Sequence changes in a nanobody designed against a KilA-N domain protein

The target is a KilA-N DNA-binding domain-containing protein from unclassified Candidatus Omnitrophota.

Target sequence: MLREDKVIEKIIMKDGKLAISAKDLAGLYKVDESTVVGVIEQKENDFPADFAIKDRDGYFLTESGVAIMLSFLNSDYIAQVNIMALRIFRRIRELFSEYDNGLSAKMIELERKIDGSKDMTSKH

Starting nanobody, numbered sequentially rather than by an antibody scheme: EVQLVESGGGVVQPGGSLRLSCVASRIDVDDDRMAWYRQTPGNQRDWLATISSTGSIYYADSVKGRFTVSRDNAKNTVYLQMNSLRPEDTALYYCRDYDEHYWGQGTLVTVSS

In silico complex, binder last:
């Protein structure tokens, strides 16, 4: 049974983007890593740099790369894995957005308090 | 300025073996991802295998167990050992340097009775 916490732990930050390694994605799909790598290699035009990251550490799929992978690896099981994985990518992305908004709101509030304290000090 | 030269192609009977060589210049074969592809007329190039700079090796399902990639750093050469060859393996075989996007000229393999 595929569990959400097992998928969440596989998603990392790579080059400023949420991504999953081809090794880990292949594990979730229950296919060989070479199967996932082979799609990236065979369909190079469909996996630009913002879909697949290829570096010394291996091959990585961004959210967009995972989304398009179903077009090439066609089974009911893989489709179910992809639905879960994409929901988790979206949830993590939303959590980052909420965190950034919270930090921005706190910074605006702190600036207002600093200006207010300065104004209070300047009052005679 | 990077050059990749494939060799070792030829005519072979079904079940036979060939070893292809890819000699590189102006790059070190162990610094880049190196790959083998093949192409038949009217079709796109098919990926066969990749050897990464860290030594990880990946194979297409169609050749797994029959083909083996290796490299010899002293000769700056990548090899494709092809065993149990079949008529459908008939193709022009290309070597590729992935990080620099260079391709070789190709070497022809014909598997026929």

All structures and outcomes are computational predictions, not laboratory measurements.

(1) The first variant combines I57→V and Y58→L in the binder's CDR2 with Y98→L in CDR3, and underperforms the starting design in silico. Binder Y58 originally hydrogen-bonds to target E33 and lies against target E33, S34, V37 and Y59. Binder Y98 hydrogen-bonds to target E41, while I57 only grazes target S34. Leucine has neither a ring nor a hydroxyl, which may explain the result, but the variant has no reliable placement on the target and the changes cannot be separated. The starting sequence remains the working design.

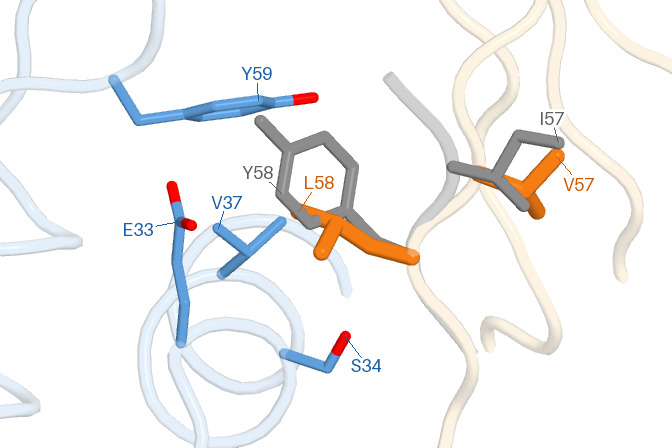
Y58→L and I57→V, overlaid on the earlier pose near target E33, S34, V37 and Y59, with old side chains gray, new ones orange and target residues blue. In every panel, a dashed line is a polar contact in that particular model; the description keeps to bonds found in a majority of the models.

(2) With T54→L and I57→V, both in CDR2, the binder underperforms the working design. The original residues are peripheral, T54 brushing target R56 and I57 target S34. The variant cannot be positioned with confidence, and such slight contacts do not explain why.

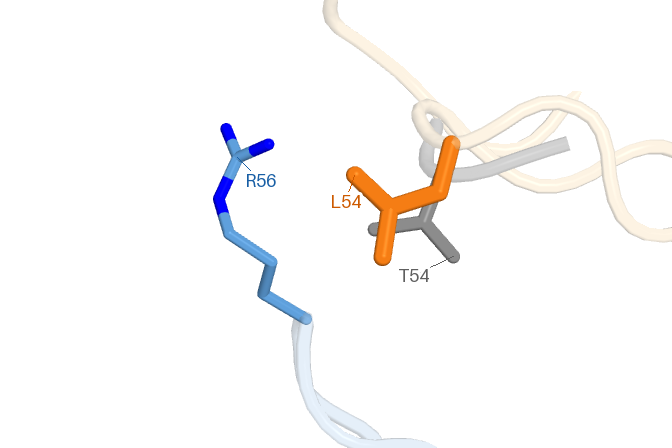
T54→L, overlaid on the earlier pose beside target R56.

(3) T54→G alone outperforms the working design in silico and is carried forward. Glycine, like threonine, makes only marginal contact with target R56. Elsewhere, binder R33 stops packing against target Y59, and binder Y37 loses a hydrogen bond to the backbone of target E41, so the contacts do not account for the gain. Glycine may let CDR2 take a backbone shape that a side chain hinders.

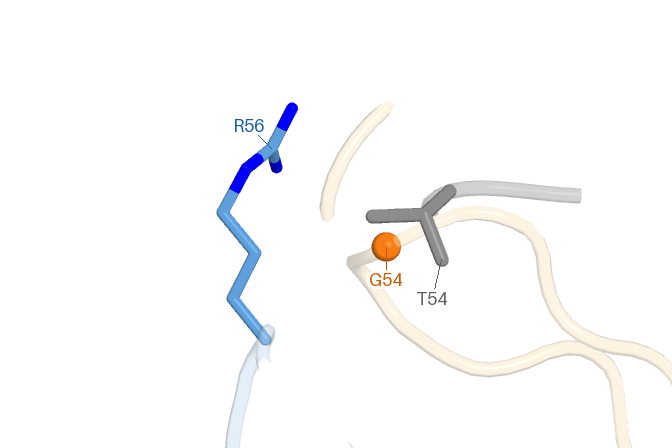
T54→G beside target R56.

(4) A variant carrying D31→Y in CDR1 and G54→Q underperforms by a wide margin. Binder D31 has no persistent target contact, and G54 scarcely reaches target R56. No dependable complex is predicted, so it is unclear whether the added bulk at either site or the lost negative charge is responsible.

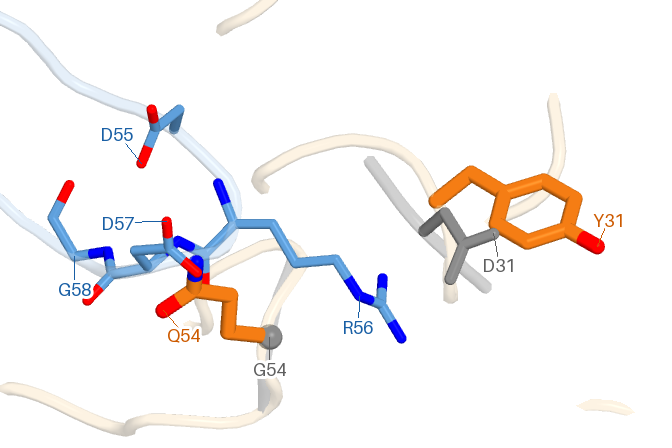
D31→Y and G54→Q, overlaid on the earlier pose near target D55, R56, D57 and G58.

(5) G54→S underperforms the working design. Serine keeps the same glancing contact with target R56. Binder R33 gains a hydrogen bond to the backbone of target D55 and is no longer close to the like-charged target K54. Both shifts look favorable, which suggests that the cost lies in the loop's conformation.

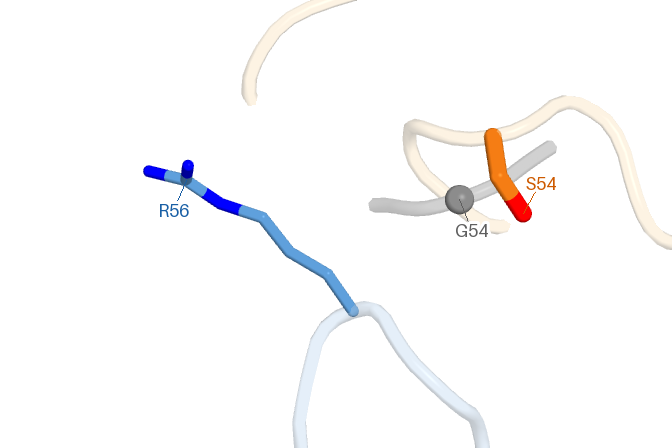
G54→S beside target R56.

(6) Made on its own, G54→Q also underperforms in silico. A long polar side chain replaces the glycine next to target R56, and the binder's placement becomes uncertain. The loss is smaller than in variant 4, suggesting that D31→Y adds a penalty there.

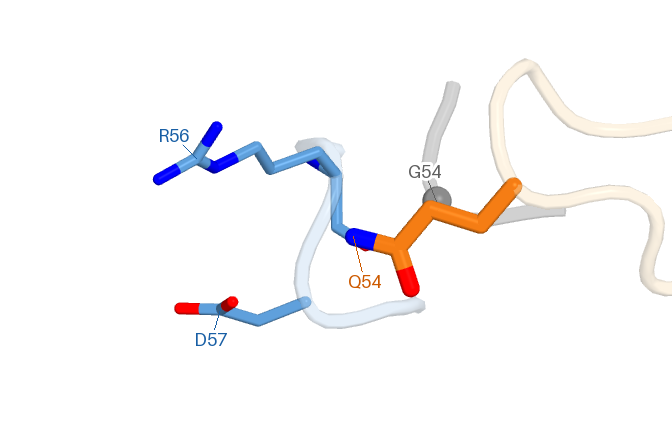
G54→Q near target R56 and D57.

(7) The single change D31→F underperforms heavily. No stable contact of binder D31 is available to explain this, and the variant yields no trustworthy pose. Together with variant 4, it suggests that this CDR1 position suits a small acidic residue better than an aromatic ring, perhaps because the positive target R56 is nearby.

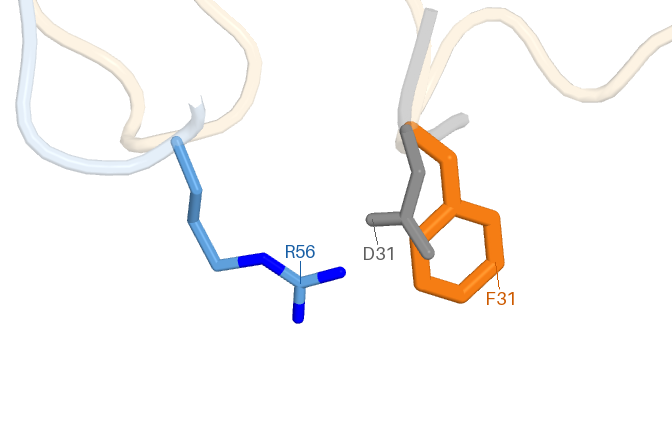
D31→F near target R56.

(8) Paired, R33→K in CDR1 and Y98→H in CDR3 underperform the working design. Binder R33 forms a salt bridge with target E41, hydrogen-bonds to target Y59 and rests against target K54. Lysine gives up the first two interactions, packing against target K54, D55 and Y59 and bonding to the D55 backbone. Histidine still touches target E41 but lacks the tyrosine's hydrogen bond. Binder Y37 gains hydrogen bonds to that glutamate, apparently too little to compensate.

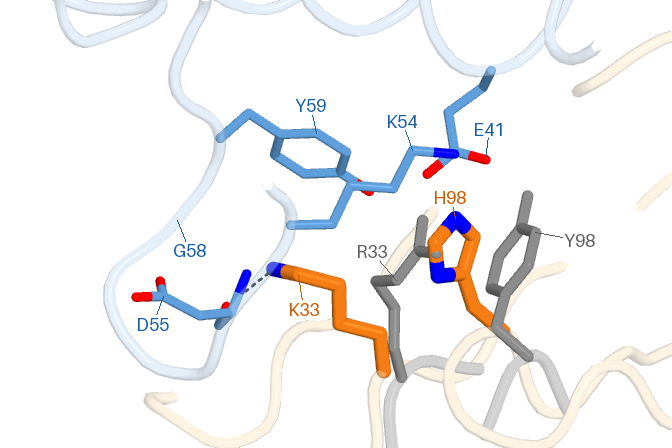
R33→K and Y98→H with target E41, K54, D55, G58 and Y59.

(9) The combination of R33→S, G54→P and Y98→N underperforms in silico. Serine and asparagine are probably too short to reach target E41 as binder R33 and Y98 do, and proline restricts the backbone where glycine frees it. Without a credible model of the complex, none of the three can be singled out.

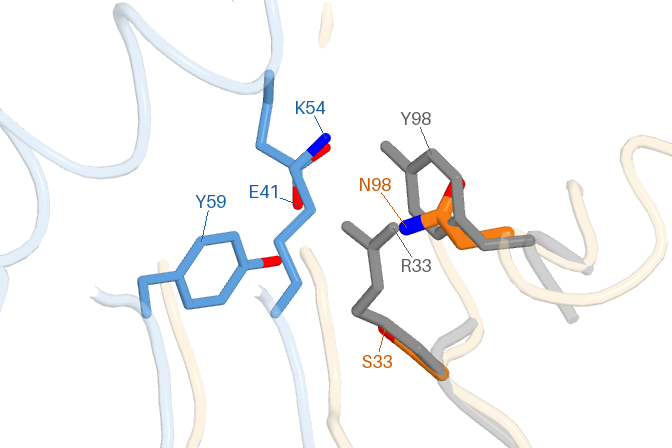
R33→S and Y98→N, overlaid on the earlier pose near target E41, K54 and Y59.

(10) With R96→M in CDR3, the binder greatly underperforms the working design. Binder R96 forms a salt bridge with E44 on the target's helix. Methionine is long but uncharged, and the variant has no well-defined pose, so this charge pair appears to be an important anchor.

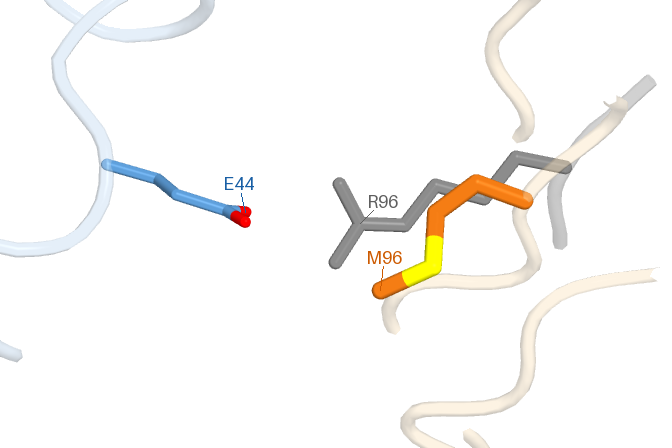
R96→M beside target E44.

(11) S53→P in CDR2 and Y98→R in CDR3 together outperform the working design by a wide margin, and both are kept. Where binder Y98 offers a hydrogen bond to target E41, arginine packs against and forms salt bridges with both E41 and E44, at the price of approaching the positive target K54. Binder S53 bonds to the backbone of target R56, whereas proline packs against that residue and bonds to it through its own backbone. Binder R33 and Y37 also gain backbone partners in target D55 and E41, respectively. Matching the helix's negative charge is a plausible source of the gain, although this variant does not isolate it.

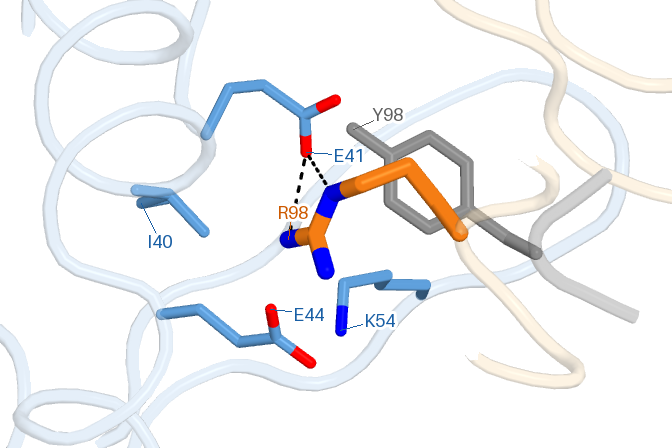
Y98→R with target I40, E41, E44 and K54.

(12) A variant with R33→H, G54→W and Y58→E strongly underperforms the new working design. Before the changes, binder R33 hydrogen-bonds to target D55 and Y59, G54 shares a backbone-to-backbone hydrogen bond with target R56, and Y58 covers target E33, S34, V37 and Y59. The variant cannot be placed reliably. Tryptophan may crowd the target loop, and glutamate would bring a negative charge close to target E33.

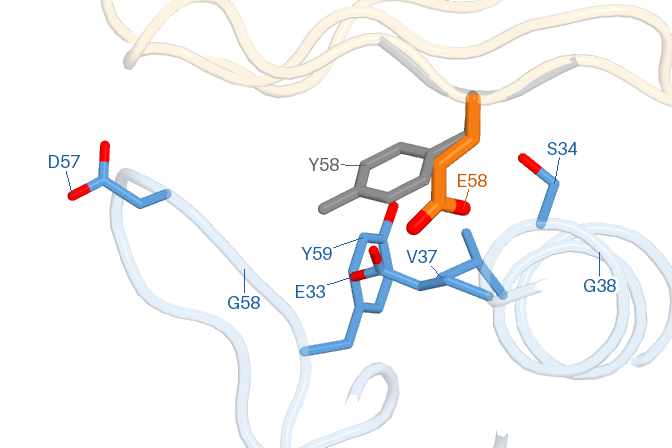
Y58→E, overlaid on the earlier pose near target E33, S34, V37, D57 and Y59.

(13) G54→Y underperforms by a large margin in silico. Tyrosine hydrogen-bonds to target R56 and lies against R56 and D57, but the glycine's backbone-to-backbone bond disappears. So do the hydrogen bonds from binder P53 to target R56 and from binder S56 to target D57, along with the packing of binder T50 against target E41. The ring seems to gain its contacts by displacing the rest of CDR2, and a new bond from the binder's D31 backbone to target R56 does not make up for it.

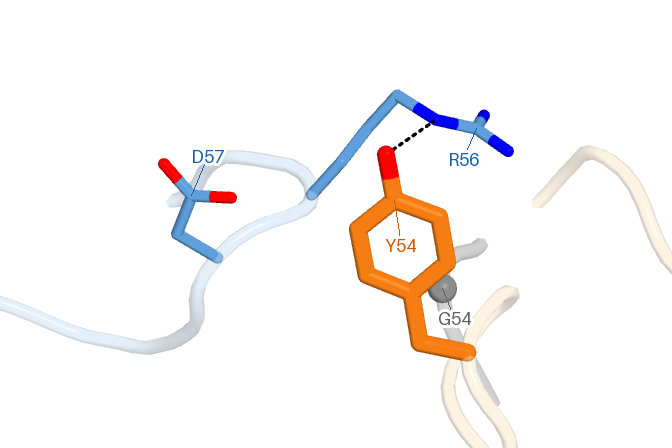
G54→Y with target R56 and D57.

(14) With D30→E and R33→Y in CDR1 and S52→T in CDR2, the variant outperforms the working design and replaces it. Binder R33 packs against target K54 and Y59, and tyrosine extends this to D55 and G58, bonding to both their backbones while giving up the hydrogen bond to target Y59. Threonine retains the serine's bond to the backbone of target R56 and adds packing against target D57. Binder R98 picks up hydrogen bonds to target K54 and Y59. Against this, target R56 loses its hydrogen bond with binder position 30 and its salt bridge with binder D31. A closer fit along the target loop may explain the gain, but the credit belongs to the three changes jointly.

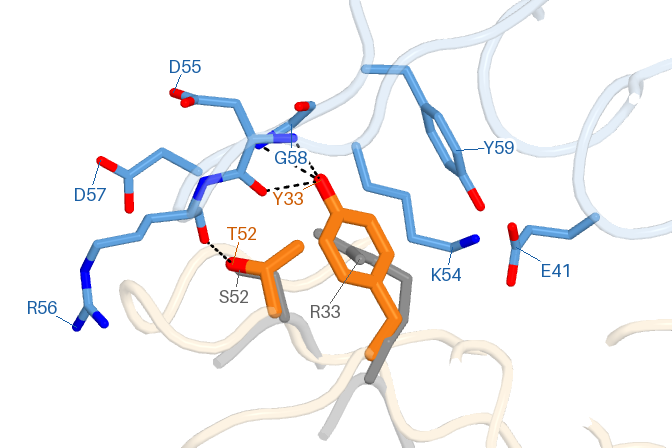
R33→Y and S52→T with target E41 and K54 through Y59.

(15) Three CDR2 changes, T50→V, S56→R and Y58→L, together underperform severely. Each removes a hydroxyl from a hydrogen-bonding residue: binder T50 bonds to target E41, S56 to the backbone of target D57, and Y58 to both target E33 and that same backbone. The new pose is unresolved, so the loss of these bonds is a likely but unconfirmed cause.

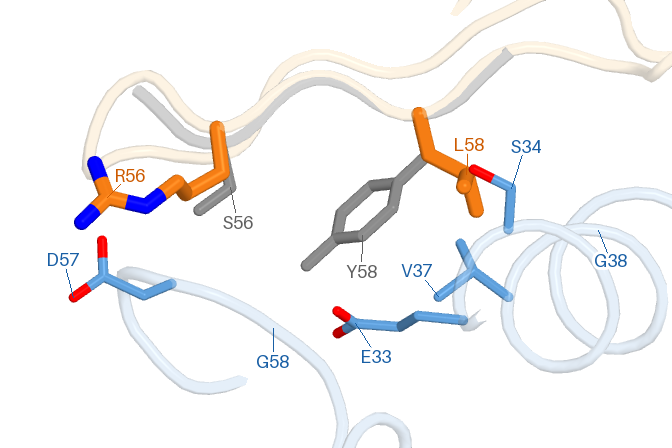
Y58→L and S56→R, overlaid on the earlier pose near target E33, S34, V37 and D57.

(16) The reversion R98→Y greatly underperforms the working design. Binder R98 forms salt bridges with target E41 and E44 and hydrogen bonds with target K54 and Y59, whereas the tyrosine variant gives no convincing complex. Because binder P53 is still present, this isolates the arginine's value in the working design and supports the inference that the acidic helix favors a positive charge here.

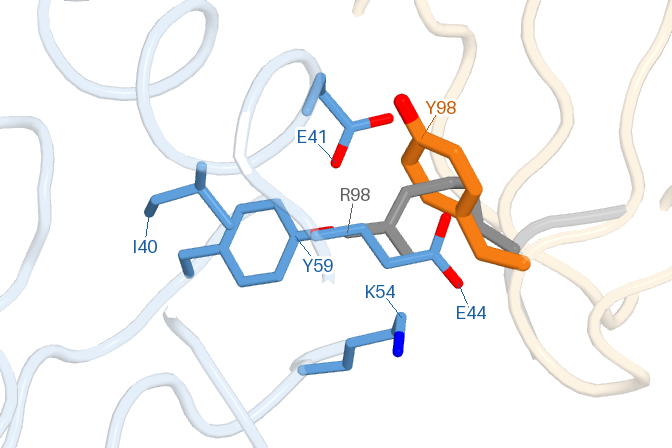
R98→Y, overlaid on the earlier pose near target I40, E41, E44, K54 and Y59.

(17) Y33→M with S56→L underperforms by a wide margin in silico. Methionine cannot reproduce the hydrogen bonds from binder Y33 to the backbones of target D55 and G58, and leucine has no hydroxyl to offer the backbone of target D57. The placement is again uncertain, but the result suggests that hydrophobic bulk alone does not satisfy this polar loop.

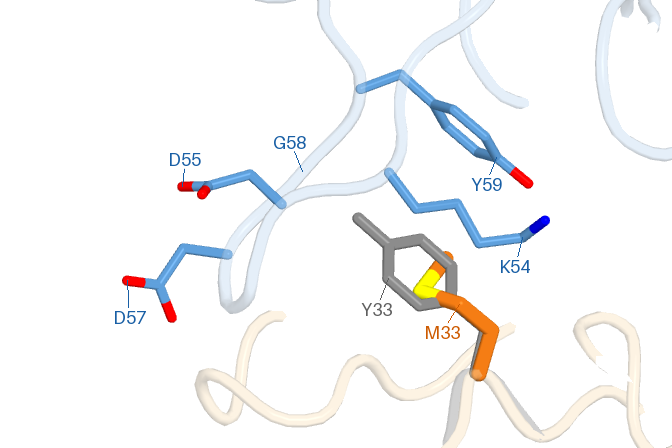
Y33→M, overlaid on the earlier pose near target K54, D55, D57, G58 and Y59.

(18) With G54→E, the binder heavily underperforms the working design. Glutamate rests against target R56 without forming a salt bridge, and the backbone-to-backbone hydrogen bond is lost. Binder T52 also loses its bond to that arginine's backbone, and binder Y37 and T50 no longer pack against target E41. As in variant 13, a side chain here appears to disturb the surrounding fit, even when its charge is complementary.

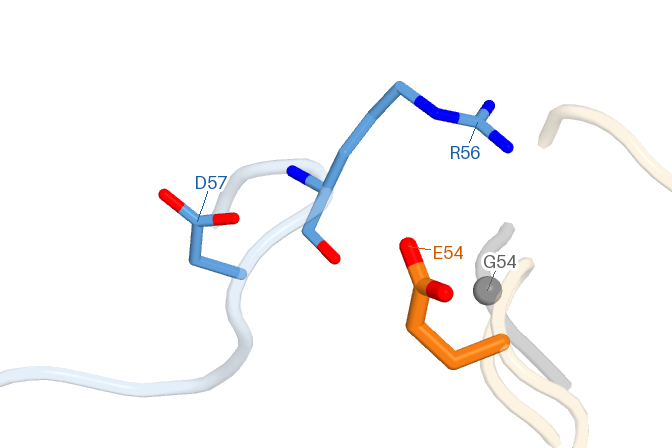
G54→E with target R56 and D57.

(19) Combining Y33→L, G54→D and Y58→R gives a variant that strongly underperforms in silico. It removes the binder ring lying on target K54, D55, G58 and Y59 and the one lying on target E33, S34 and V37, and adds a side chain next to target R56. No reliable pose emerges, and any of the three changes could contribute.

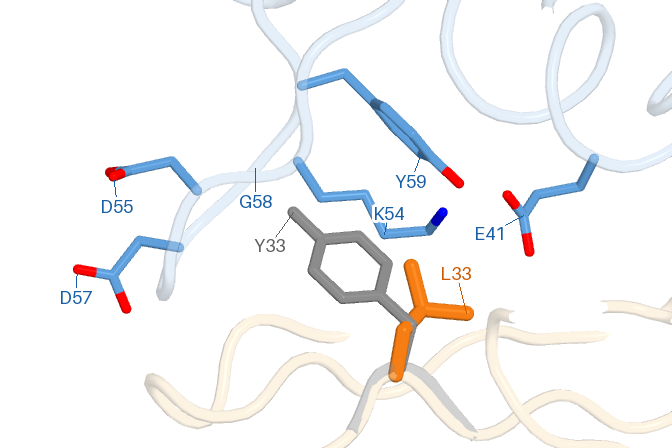
Y33→L, overlaid on the earlier pose near target E41, K54, D55, G58 and Y59.

The best design overall is variant 14, which carries D30→E, R33→Y, S52→T, S53→P, T54→G and Y98→R. It far outperforms the starting design in silico, and its interface is predicted with confidence.

Final sequence: EVQLVESGGGVVQPGGSLRLSCVASRIDVEDDYMAWYRQTPGNQRDWLATITPGGSIYYADSVKGRFTVSRDNAKNTVYLQMNSLRPEDTALYYCRDRDEHYWGQGTLVTVSS

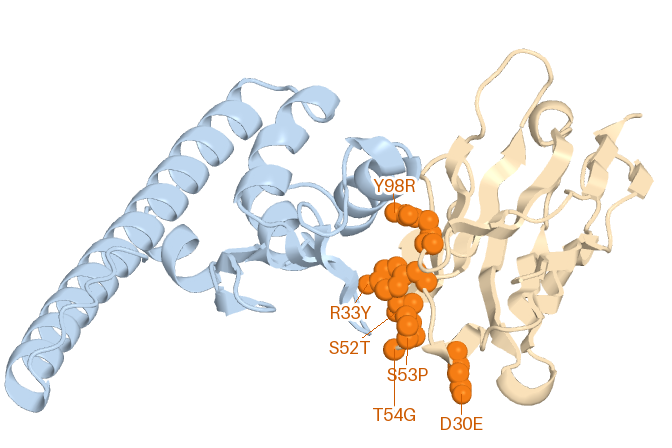
The final complex, with the target pale blue, the binder pale orange and the side chains that differ from the start shown as orange spheres.

The predictions favor a binder that meets the target's acidic helix with positive charge. Arginine at binder position 96 pairs with target E44, arginine at 98 pairs with E41 and E44, and the neutral replacement tested at each is very costly. Along target residues 54 to 59, the favored design relies on close packing and hydrogen bonds to the backbone, supplied by binder Y33, T52, P53, G54 and S56. Of these, glycine has the firmest support, since the others change only in combinations.

Binder T50 and Y58 bring hydroxyls to target E41 and E33, and the tyrosine ring covers the start of the helix. Binder Y37, R45, W47, Y59 and K64 also contact this helical region in the model, though no variant tests them. The predictions disfavor any tested side chain at binder position 54 and an aromatic residue at 31. Less directly, they argue against exchanging the hydroxyl-bearing residues at 33, 50, 56 and 58 for purely hydrophobic ones.